A surface where greasy side chains lie beside amides and charges poses a double problem: a binder must cover the hydrophobic part without leaving polar groups buried and unpaired. Here that surface belongs to a sigma factor-like helix-turn-helix DNA-binding protein from Bacillus cereus, and the binder is an antibody Fv.

Target sequence: MLSIDTGNEETEKILDQLKKKLTFKKEQLQQLVDLVSNFKNLEQQILKLKYIDGMTLEGIGTKLNYSTHYIKVKHAEIMRRIKFAERLKVRG

Starting Fv: VH: EVKLEESGGGLVQPGGSMKLSCVASRFTFSEYPMNWVRQSPEKGLEWVAQIGNAGSNYATHYAESVKGRFTISRDDSKSSVYLQMNNLRAEDTGIYYCTGNQFRNWGQGTLVTVSA VL: DIVMTQAAPSVPVTPGESVSISCRSSKSLLGLFGITFLYWFLQRPGQSPQLLIYRASNRASGVPDRFSGSGSGTAFTLRISRVEAEDVGVYYCMQNFDDPATFGAGTKLELK

Folding the sequences together gives this model.
Amino acid sequence: MLSIDTGNEETEKILDQLKKKLTFKKEQLQQLVDLVSNFKNLEQQILKLKYIDGMTLEGIGTKLNYSTHYIKVKHAEIMRRIKFAERLKVRG
Amino acid sequence: EVKLEESGGGLVQPGGSMKLSCVASRFTFSEYPMNWVRQSPEKGLEWVAQIGNAGSNYATHYAESVKGRFTISRDDSKSSVYLQMNNLRAEDTGIYYCTGNQFRNWGQGTLVTVSA
Amino acid sequence: DIVMTQAAPSVPVTPGESVSISCRSSKSLLGLFGITFLYWFLQRPGQSPQLLIYRASNRASGVPDRFSGSGSGTAFTLRISRVEAEDVGVYYCMQNFDDPATFGAGTKLELK
């Protein structure tokens, strides 16, 4: 059972879409939830806008009023954190 | 669970420098971002700095009031996090806690007094 | 910065009574993935802060079930049923939604 507020079916749908886009397996949904619970507001927005809404990083920068460079740096940090967490799960 | 122990506090004059240390016991230290939080009677609890884990490439973040003067660092091989504090001011006086695991674990705190 | 407001600086209580402590944020703390980034801490006299409630309503390990958190958006409540002597101290709310993390000024729980 997810440890987040599941009274919002839109939230659960968003998480499932993110799982697929990031190539997490079905059984790894709770691992994704645990990981994203450490992401703050901006990081969650970047993930949703890029992988759910299909925006470019440049478009996200414009929408959120940040430079493209800053958004690219944050996105790279997010993806490194996701890959790091994935490696820990595979190992054990 | 992580057990945290701060050290390095004491009395220092304005403009001086001081380095705080925090040692964790338990194997999970390297998986968590680590924070320094300070407490004073005047400002209450105030977040100071954070350093991320290897997954974030050890990204650092600072409160605006300490940017350029404080440097957070960590050594995962020693299960330690540090706070180098330079150009100290009276308003930096307080008890400094290290905290991690999404604020689940706190040390006992170390007192920093900046006074002429 | 998000401002965290605890309007009551102190609340006197008789052992065995129930009490509620309020906290308000200047901005919604509800994230896009359904997480509300509101945390409650107790600082007992002479001790460091202790996490009681994370993400608005989840009790931390070892915290008795007489502590409960509720609320969403910008308004939050910590409820303590059947207050005991060891509950004396200062209760802080904190947001970790946006940088920098910020704390309320605290509400002191005092036994009469």

Every structure and every effect on binding below is computed, not measured. Numbering runs sequentially along each chain. Residues marked heavy or light belong to the antibody, and all others to the target. The starting Fv is the current lead until a variant beats it.

In round 1, the predicted effect of heavy Gly55Pro with light Gly34Ser is neutral. Heavy Gly55 makes a backbone hydrogen bond to Arg81, whereas proline bonds to Arg80 and rests against both arginines and Phe84. Its neighbours lose their contacts with Arg81 and Phe84, so the packing may simply be redistributed. Light 34 only grazes the target either way. Neither swap is kept.

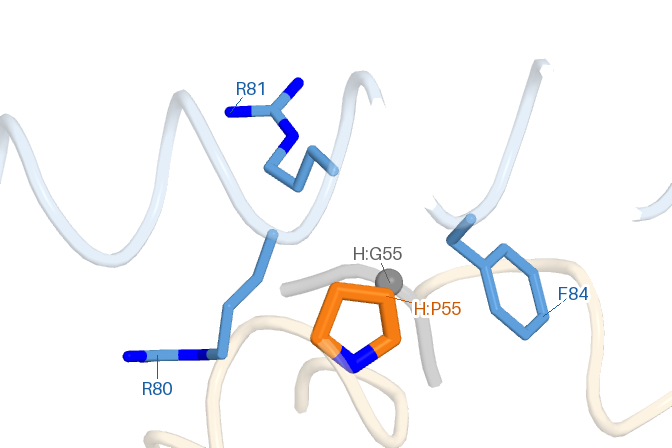
Heavy Gly55Pro beside Arg80, Arg81 and Phe84, with the old residue gray, the new one orange and target residues blue. Dashes in these pictures mark polar contacts in a single prediction; the text goes by what most predictions agree on, which may be fewer bonds.

If round 2's light Leu32Ile and light Asn58Thr are tested, they should come out level with the current lead. Isoleucine reproduces leucine's backbone hydrogen bond to Gln44 and its packing against Gln45 and Lys48, while light 58 gives up only a faint touch on Ser3. The lead stands.

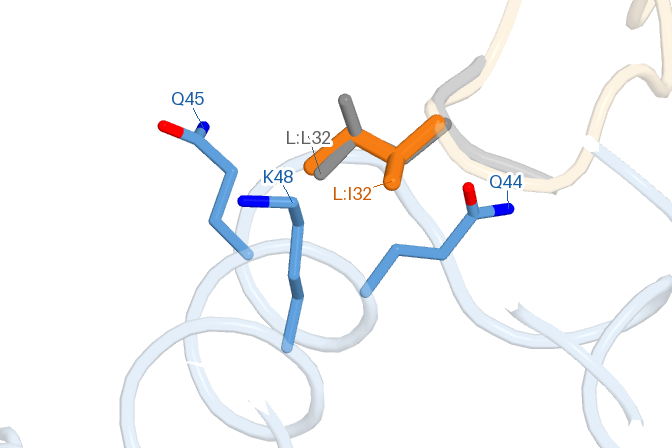
Light Leu32Ile beside target Gln44, Gln45 and Lys48.

With light Gly31Gln and light Asp98Glu in round 3, binding is expected to fall sharply. In the lead, the glycine brushes Gln44 and the aspartate hydrogen-bonds to Asn41. The variant cannot be placed reliably on the target, so contacts cannot explain the loss or assign blame. Both swaps are dropped.

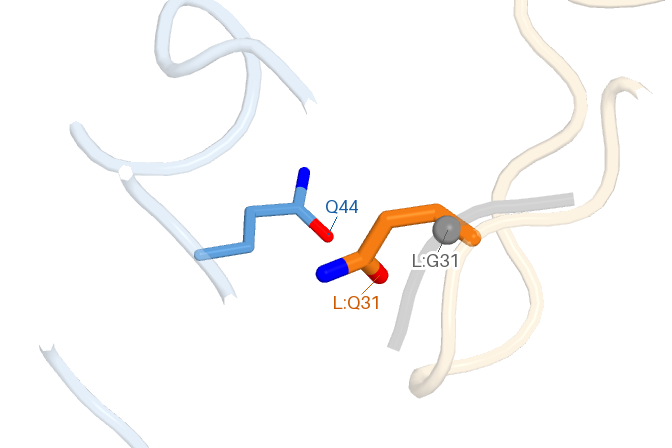
Light Gly31Gln near target Gln44, with the variant overlaid on the earlier design's pose.

In round 4, the predicted effect of light Phe37Ser is positive, and the variant becomes the current lead. Phenylalanine lies against target Ser37 and Gln44, while serine makes no lasting contact. Lost packing does not itself explain a gain, though the ring may fit awkwardly against this polar patch.

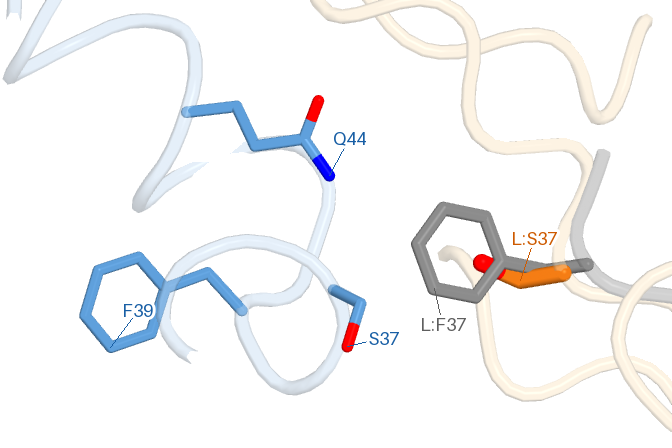
Light Phe37Ser beside target Ser37, Phe39 and Gln44.

If light Ile35Glu, the swap of round 5, is tested, it should finish about even with the current lead. Glutamate keeps isoleucine's contact with target Ser37 but loses Ile4 and Val36. That a charge is tolerated suggests the isoleucine contributes little hydrophobic burial. The swap is not kept.

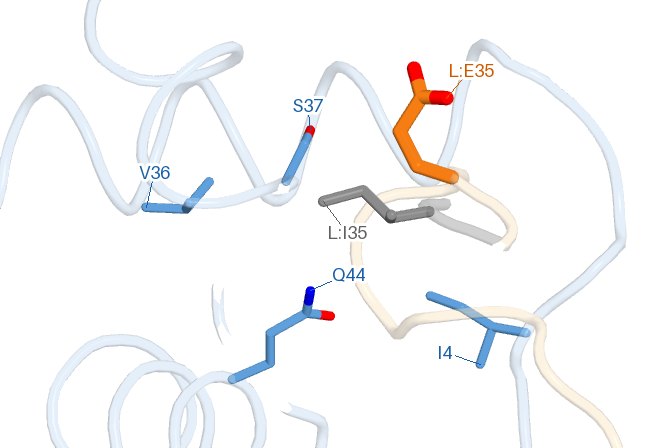
Light Ile35Glu beside target Ile4, Val36, Ser37 and Gln44.

Once light Phe33Leu is made in round 6, binding is expected to rise greatly, giving a new lead. Phenylalanine touches Ile14, Leu15, Leu18, Val36, Gln44 and Leu47. Leucine settles against Gln44, Leu47 and Lys48, and its backbone hydrogen-bonds to Thr11 and Gln44. Light Leu32 also reaches Leu49, so the smaller, more flexible side chain may let the whole CDR-L1 loop seat better.

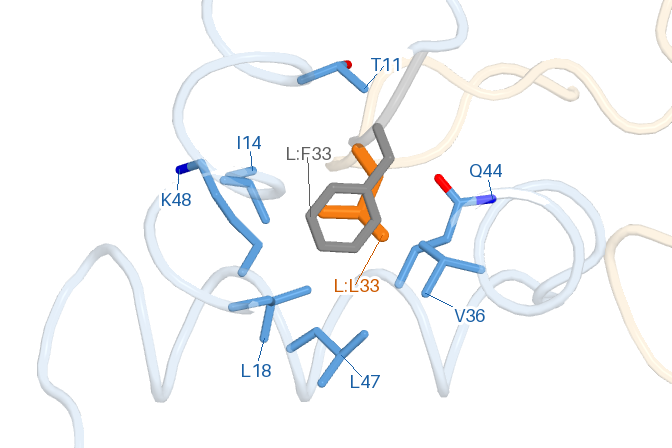
Light Phe33Leu among target Thr11, Ile14, Leu18, Val36, Gln44, Leu47 and Lys48.

In round 7, the computed effect of light Phe97Gly is negative, and the lead stands. The backbone hydrogen bond from this CDR-L3 position to Asn41 survives, but the ring's packing on that residue disappears. A new backbone bond from light Asn96 to Lys40 apparently does not compensate, and glycine may also loosen the loop.

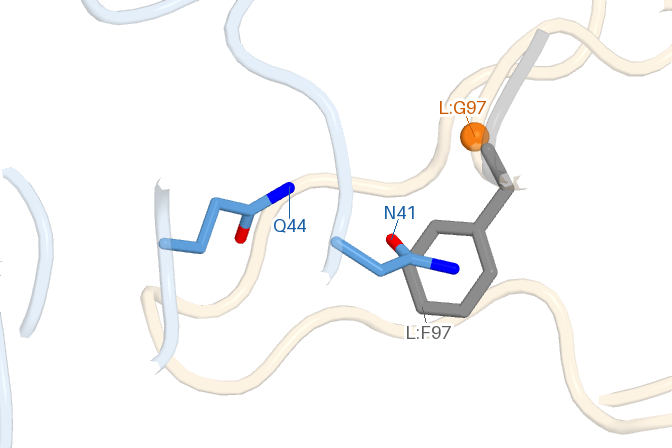
Light Phe97Gly beside target Asn41 and Gln44.

If round 8's light Leu33Val is tested, it should come out behind the current lead. Valine keeps the backbone bond to Gln44 and touches Ile14, but loses Leu47, Lys48 and the bond to Thr11. It is probably too short to span the site, and leucine stays.

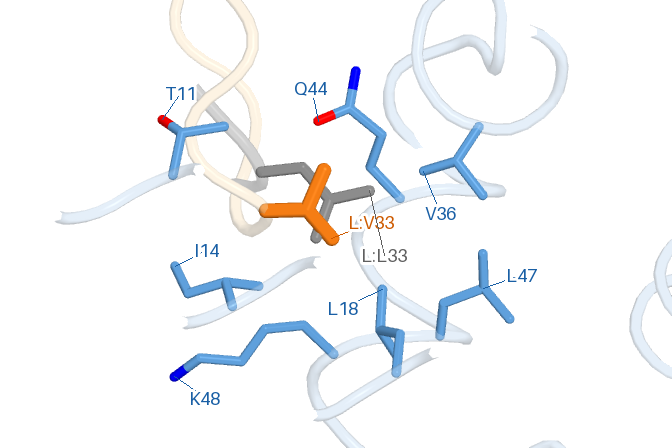
Light Leu33Val among target Thr11, Ile14, Leu18, Val36, Gln44, Leu47 and Lys48.

With light Ile35Phe and light Ser37Leu in round 9, binding is expected to increase, and both swaps enter the lead. Phenylalanine retains isoleucine's contacts with target Val36, Ser37 and Gln44 and extends to Asp5, Leu15 and Val33. Light Leu37 meets Asn38, where serine only skimmed Phe39 and Gln44. Light Arg55 gains a salt bridge to Asp5, while light Leu33 loses its bond to Thr11. Burying the ring is a plausible benefit, but neither swap can be credited alone.

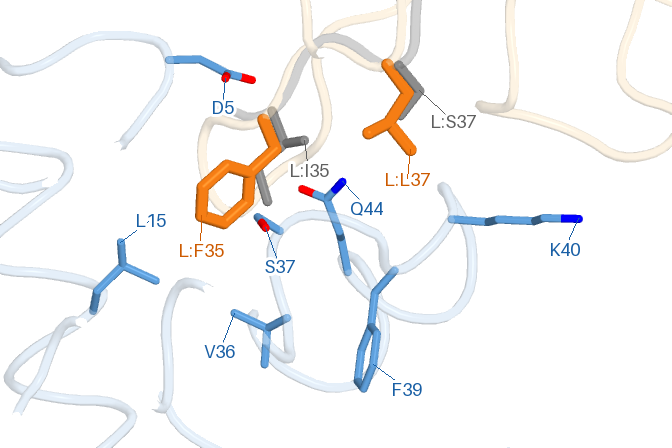
Light Ile35Phe and light Ser37Leu among target Asp5, Leu15, Val36, Ser37, Phe39, Lys40 and Gln44.

In round 10, the predicted effect of light Leu32Asp is negative, so leucine stays. Aspartate still touches Gln45 and Lys48, but it loses Leu49 and forms no salt bridge with the lysine. This spot seems to reward hydrocarbon packing despite the nearby positive charge, which also fits the earlier tolerance of isoleucine.

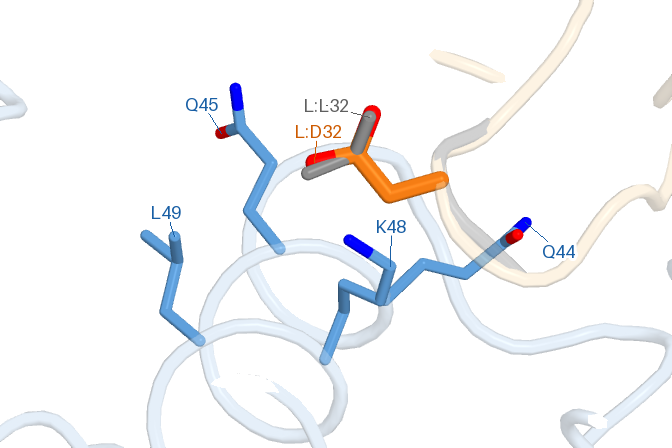
Light Leu32Asp beside target Gln44, Gln45, Lys48 and Leu49.

If light Leu33Val is tested on the current lead, as in round 11, it should come out far behind. Valine gives up Leu18, Val36, Leu47 and the backbone bond to Gln44, picking up Glu10 and Ile14 instead. Light Phe35 also loses Asp5 and Leu15, suggesting that the short, beta-branched residue shifts the loop. The swap is dropped.

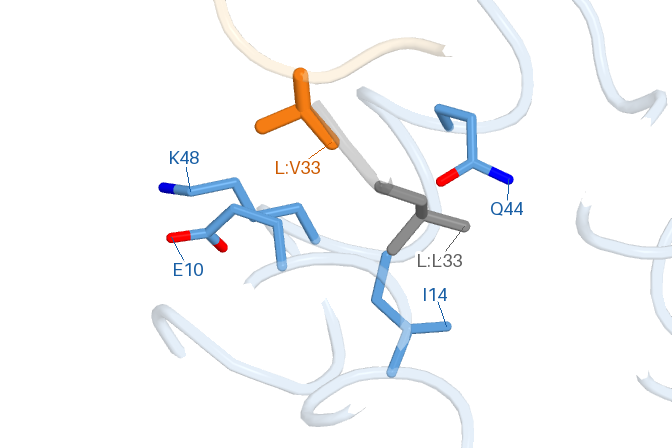
Light Leu33Val beside target Glu10, Ile14, Gln44 and Lys48, with the old binder overlaid on the new pose.

Once light Gly31Pro is made in round 12, binding is expected to drop steeply, and glycine stays. Both residues merely graze Gln44, but with proline, light Phe35 loses its contact with Asp5 and light Arg55 its salt bridge. The loop may need a backbone shape that glycine allows and proline forbids.

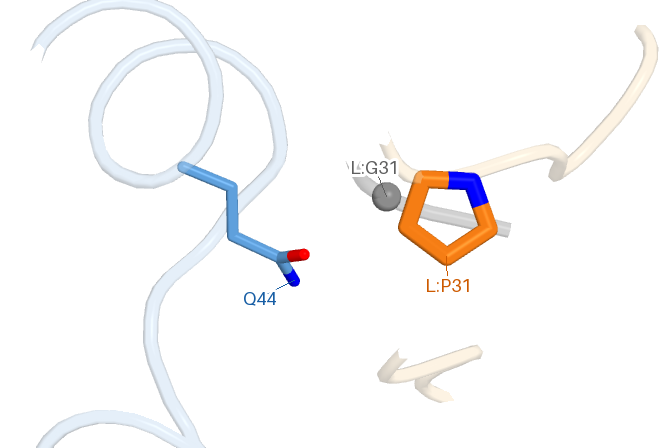
Light Gly31Pro near target Gln44.

In round 13, the modelled effect of light Leu33Phe is strongly negative, and the lead stands. The ring keeps leucine's partners and adds Ile14 and a backbone bond to Thr11. Its neighbours pay, however: light Leu32 loses Leu49, and light Phe35 loses Leu15 and Val33. The two rings probably compete for one hydrophobic patch, so judge a swap by the whole loop.

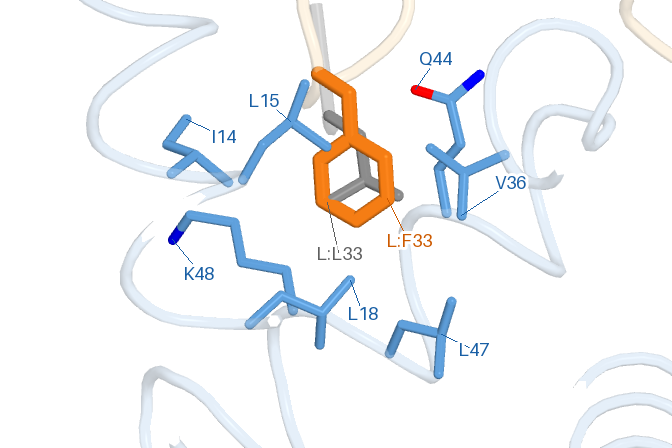
Light Leu33Phe among target Ile14, Leu15, Leu18, Val36, Gln44, Leu47 and Lys48.

If round 14's light Phe35Asn and light Arg55Gln are tested, they should trail the current lead by a wide margin. Asparagine hydrogen-bonds to the backbone of target Val36 and Ser37 but cannot reach Asp5, Leu15 or Val33. Glutamine still bonds to target Ser37 but lacks arginine's salt bridge to Asp5. New hydrogen bonds seem a poor trade for burial and charge pairing, though each swap's share is unknown. Neither is kept.

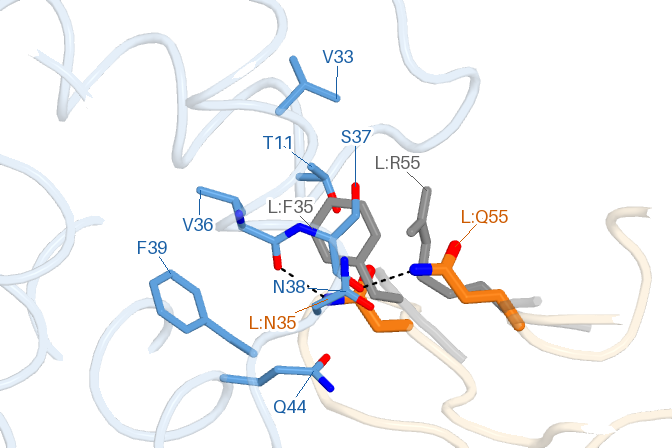
Light Phe35Asn and light Arg55Gln among target Thr11, Val33, Val36, Ser37, Asn38, Phe39 and Gln44.

With heavy Glu31Gln and light Gly34Arg in round 15, binding is expected to decrease, and both are dropped. Heavy 31 rests on Leu88 either way. Light Arg34 reaches Glu10, where glycine only brushed Gln44, while light Phe35 loses Asp5 and Val33 and the light Arg55 salt bridge breaks. This hints at a disturbed CDR-L1, but the swaps are not tested separately.

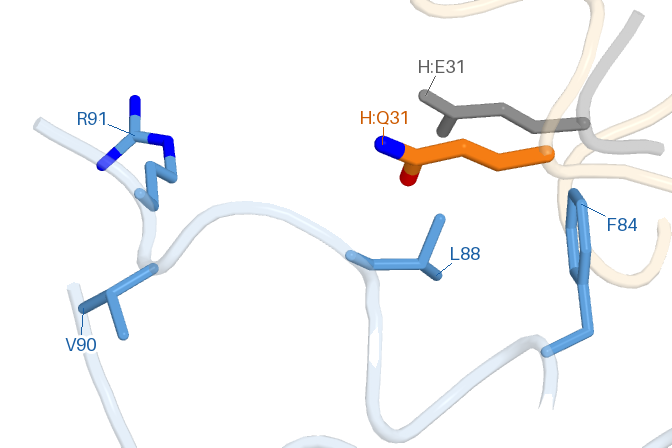
Heavy Glu31Gln beside target Phe84, Leu88, Val90 and Arg91.

In round 16, the predicted effect of light Ser57Glu is neutral, and the swap is not kept. Serine hardly meets Asp5, and glutamate finds no stable partner. Asp5 trades its contact with light Phe35 for one with light Asn58, apparently a harmless rearrangement at the rim.

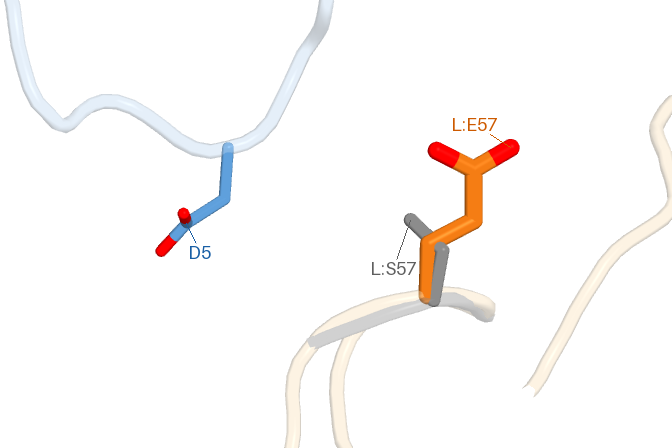
Light Ser57Glu near target Asp5.

The best design overall is the lead from round 9, which is predicted to bind far better than the start. Its net changes are light Phe33Leu, light Ile35Phe and light Phe37Leu, all in CDR-L1.

Final Fv: VH: EVKLEESGGGLVQPGGSMKLSCVASRFTFSEYPMNWVRQSPEKGLEWVAQIGNAGSNYATHYAESVKGRFTISRDDSKSSVYLQMNNLRAEDTGIYYCTGNQFRNWGQGTLVTVSA VL: DIVMTQAAPSVPVTPGESVSISCRSSKSLLGLLGFTLLYWFLQRPGQSPQLLIYRASNRASGVPDRFSGSGSGTAFTLRISRVEAEDVGVYYCMQNFDDPATFGAGTKLELK

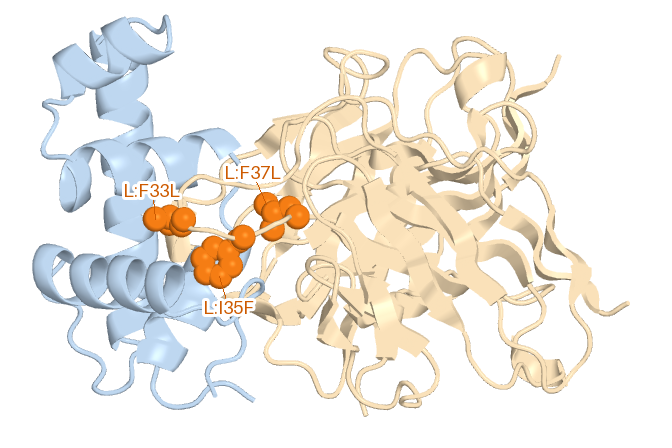
The final complex, with the target pale blue, the binder pale orange and side chains that differ from the start as orange spheres.

Against this target, the predictions favor a hydrophobic CDR-L1 whose side chains fit together. Light 33 does best as leucine, reaching Leu18, Val36 and Leu47 while its backbone bonds to Gln44. Light 32 suits an aliphatic residue against Gln45 and Lys48. Phenylalanine at light 35, covering Leu15, Val33 and Val36, is favored together with leucine at light 37.

Around that core, the favored design keeps light Phe97 against Asn41 and three polar links whose individual worth is untested: light Arg55 to Asp5, light Asp98 to Asn41 and light Asp99 to Lys40. The heavy chain adds packing on Asn38, Arg81, Phe84 and Leu88. The predictions argue against valine or phenylalanine at light 33, aspartate at light 32, phenylalanine at light 37 and glycine at light 97. They also favor leaving light Gly31 in place and, less certainly, light Gly34, although both scarcely touch the target.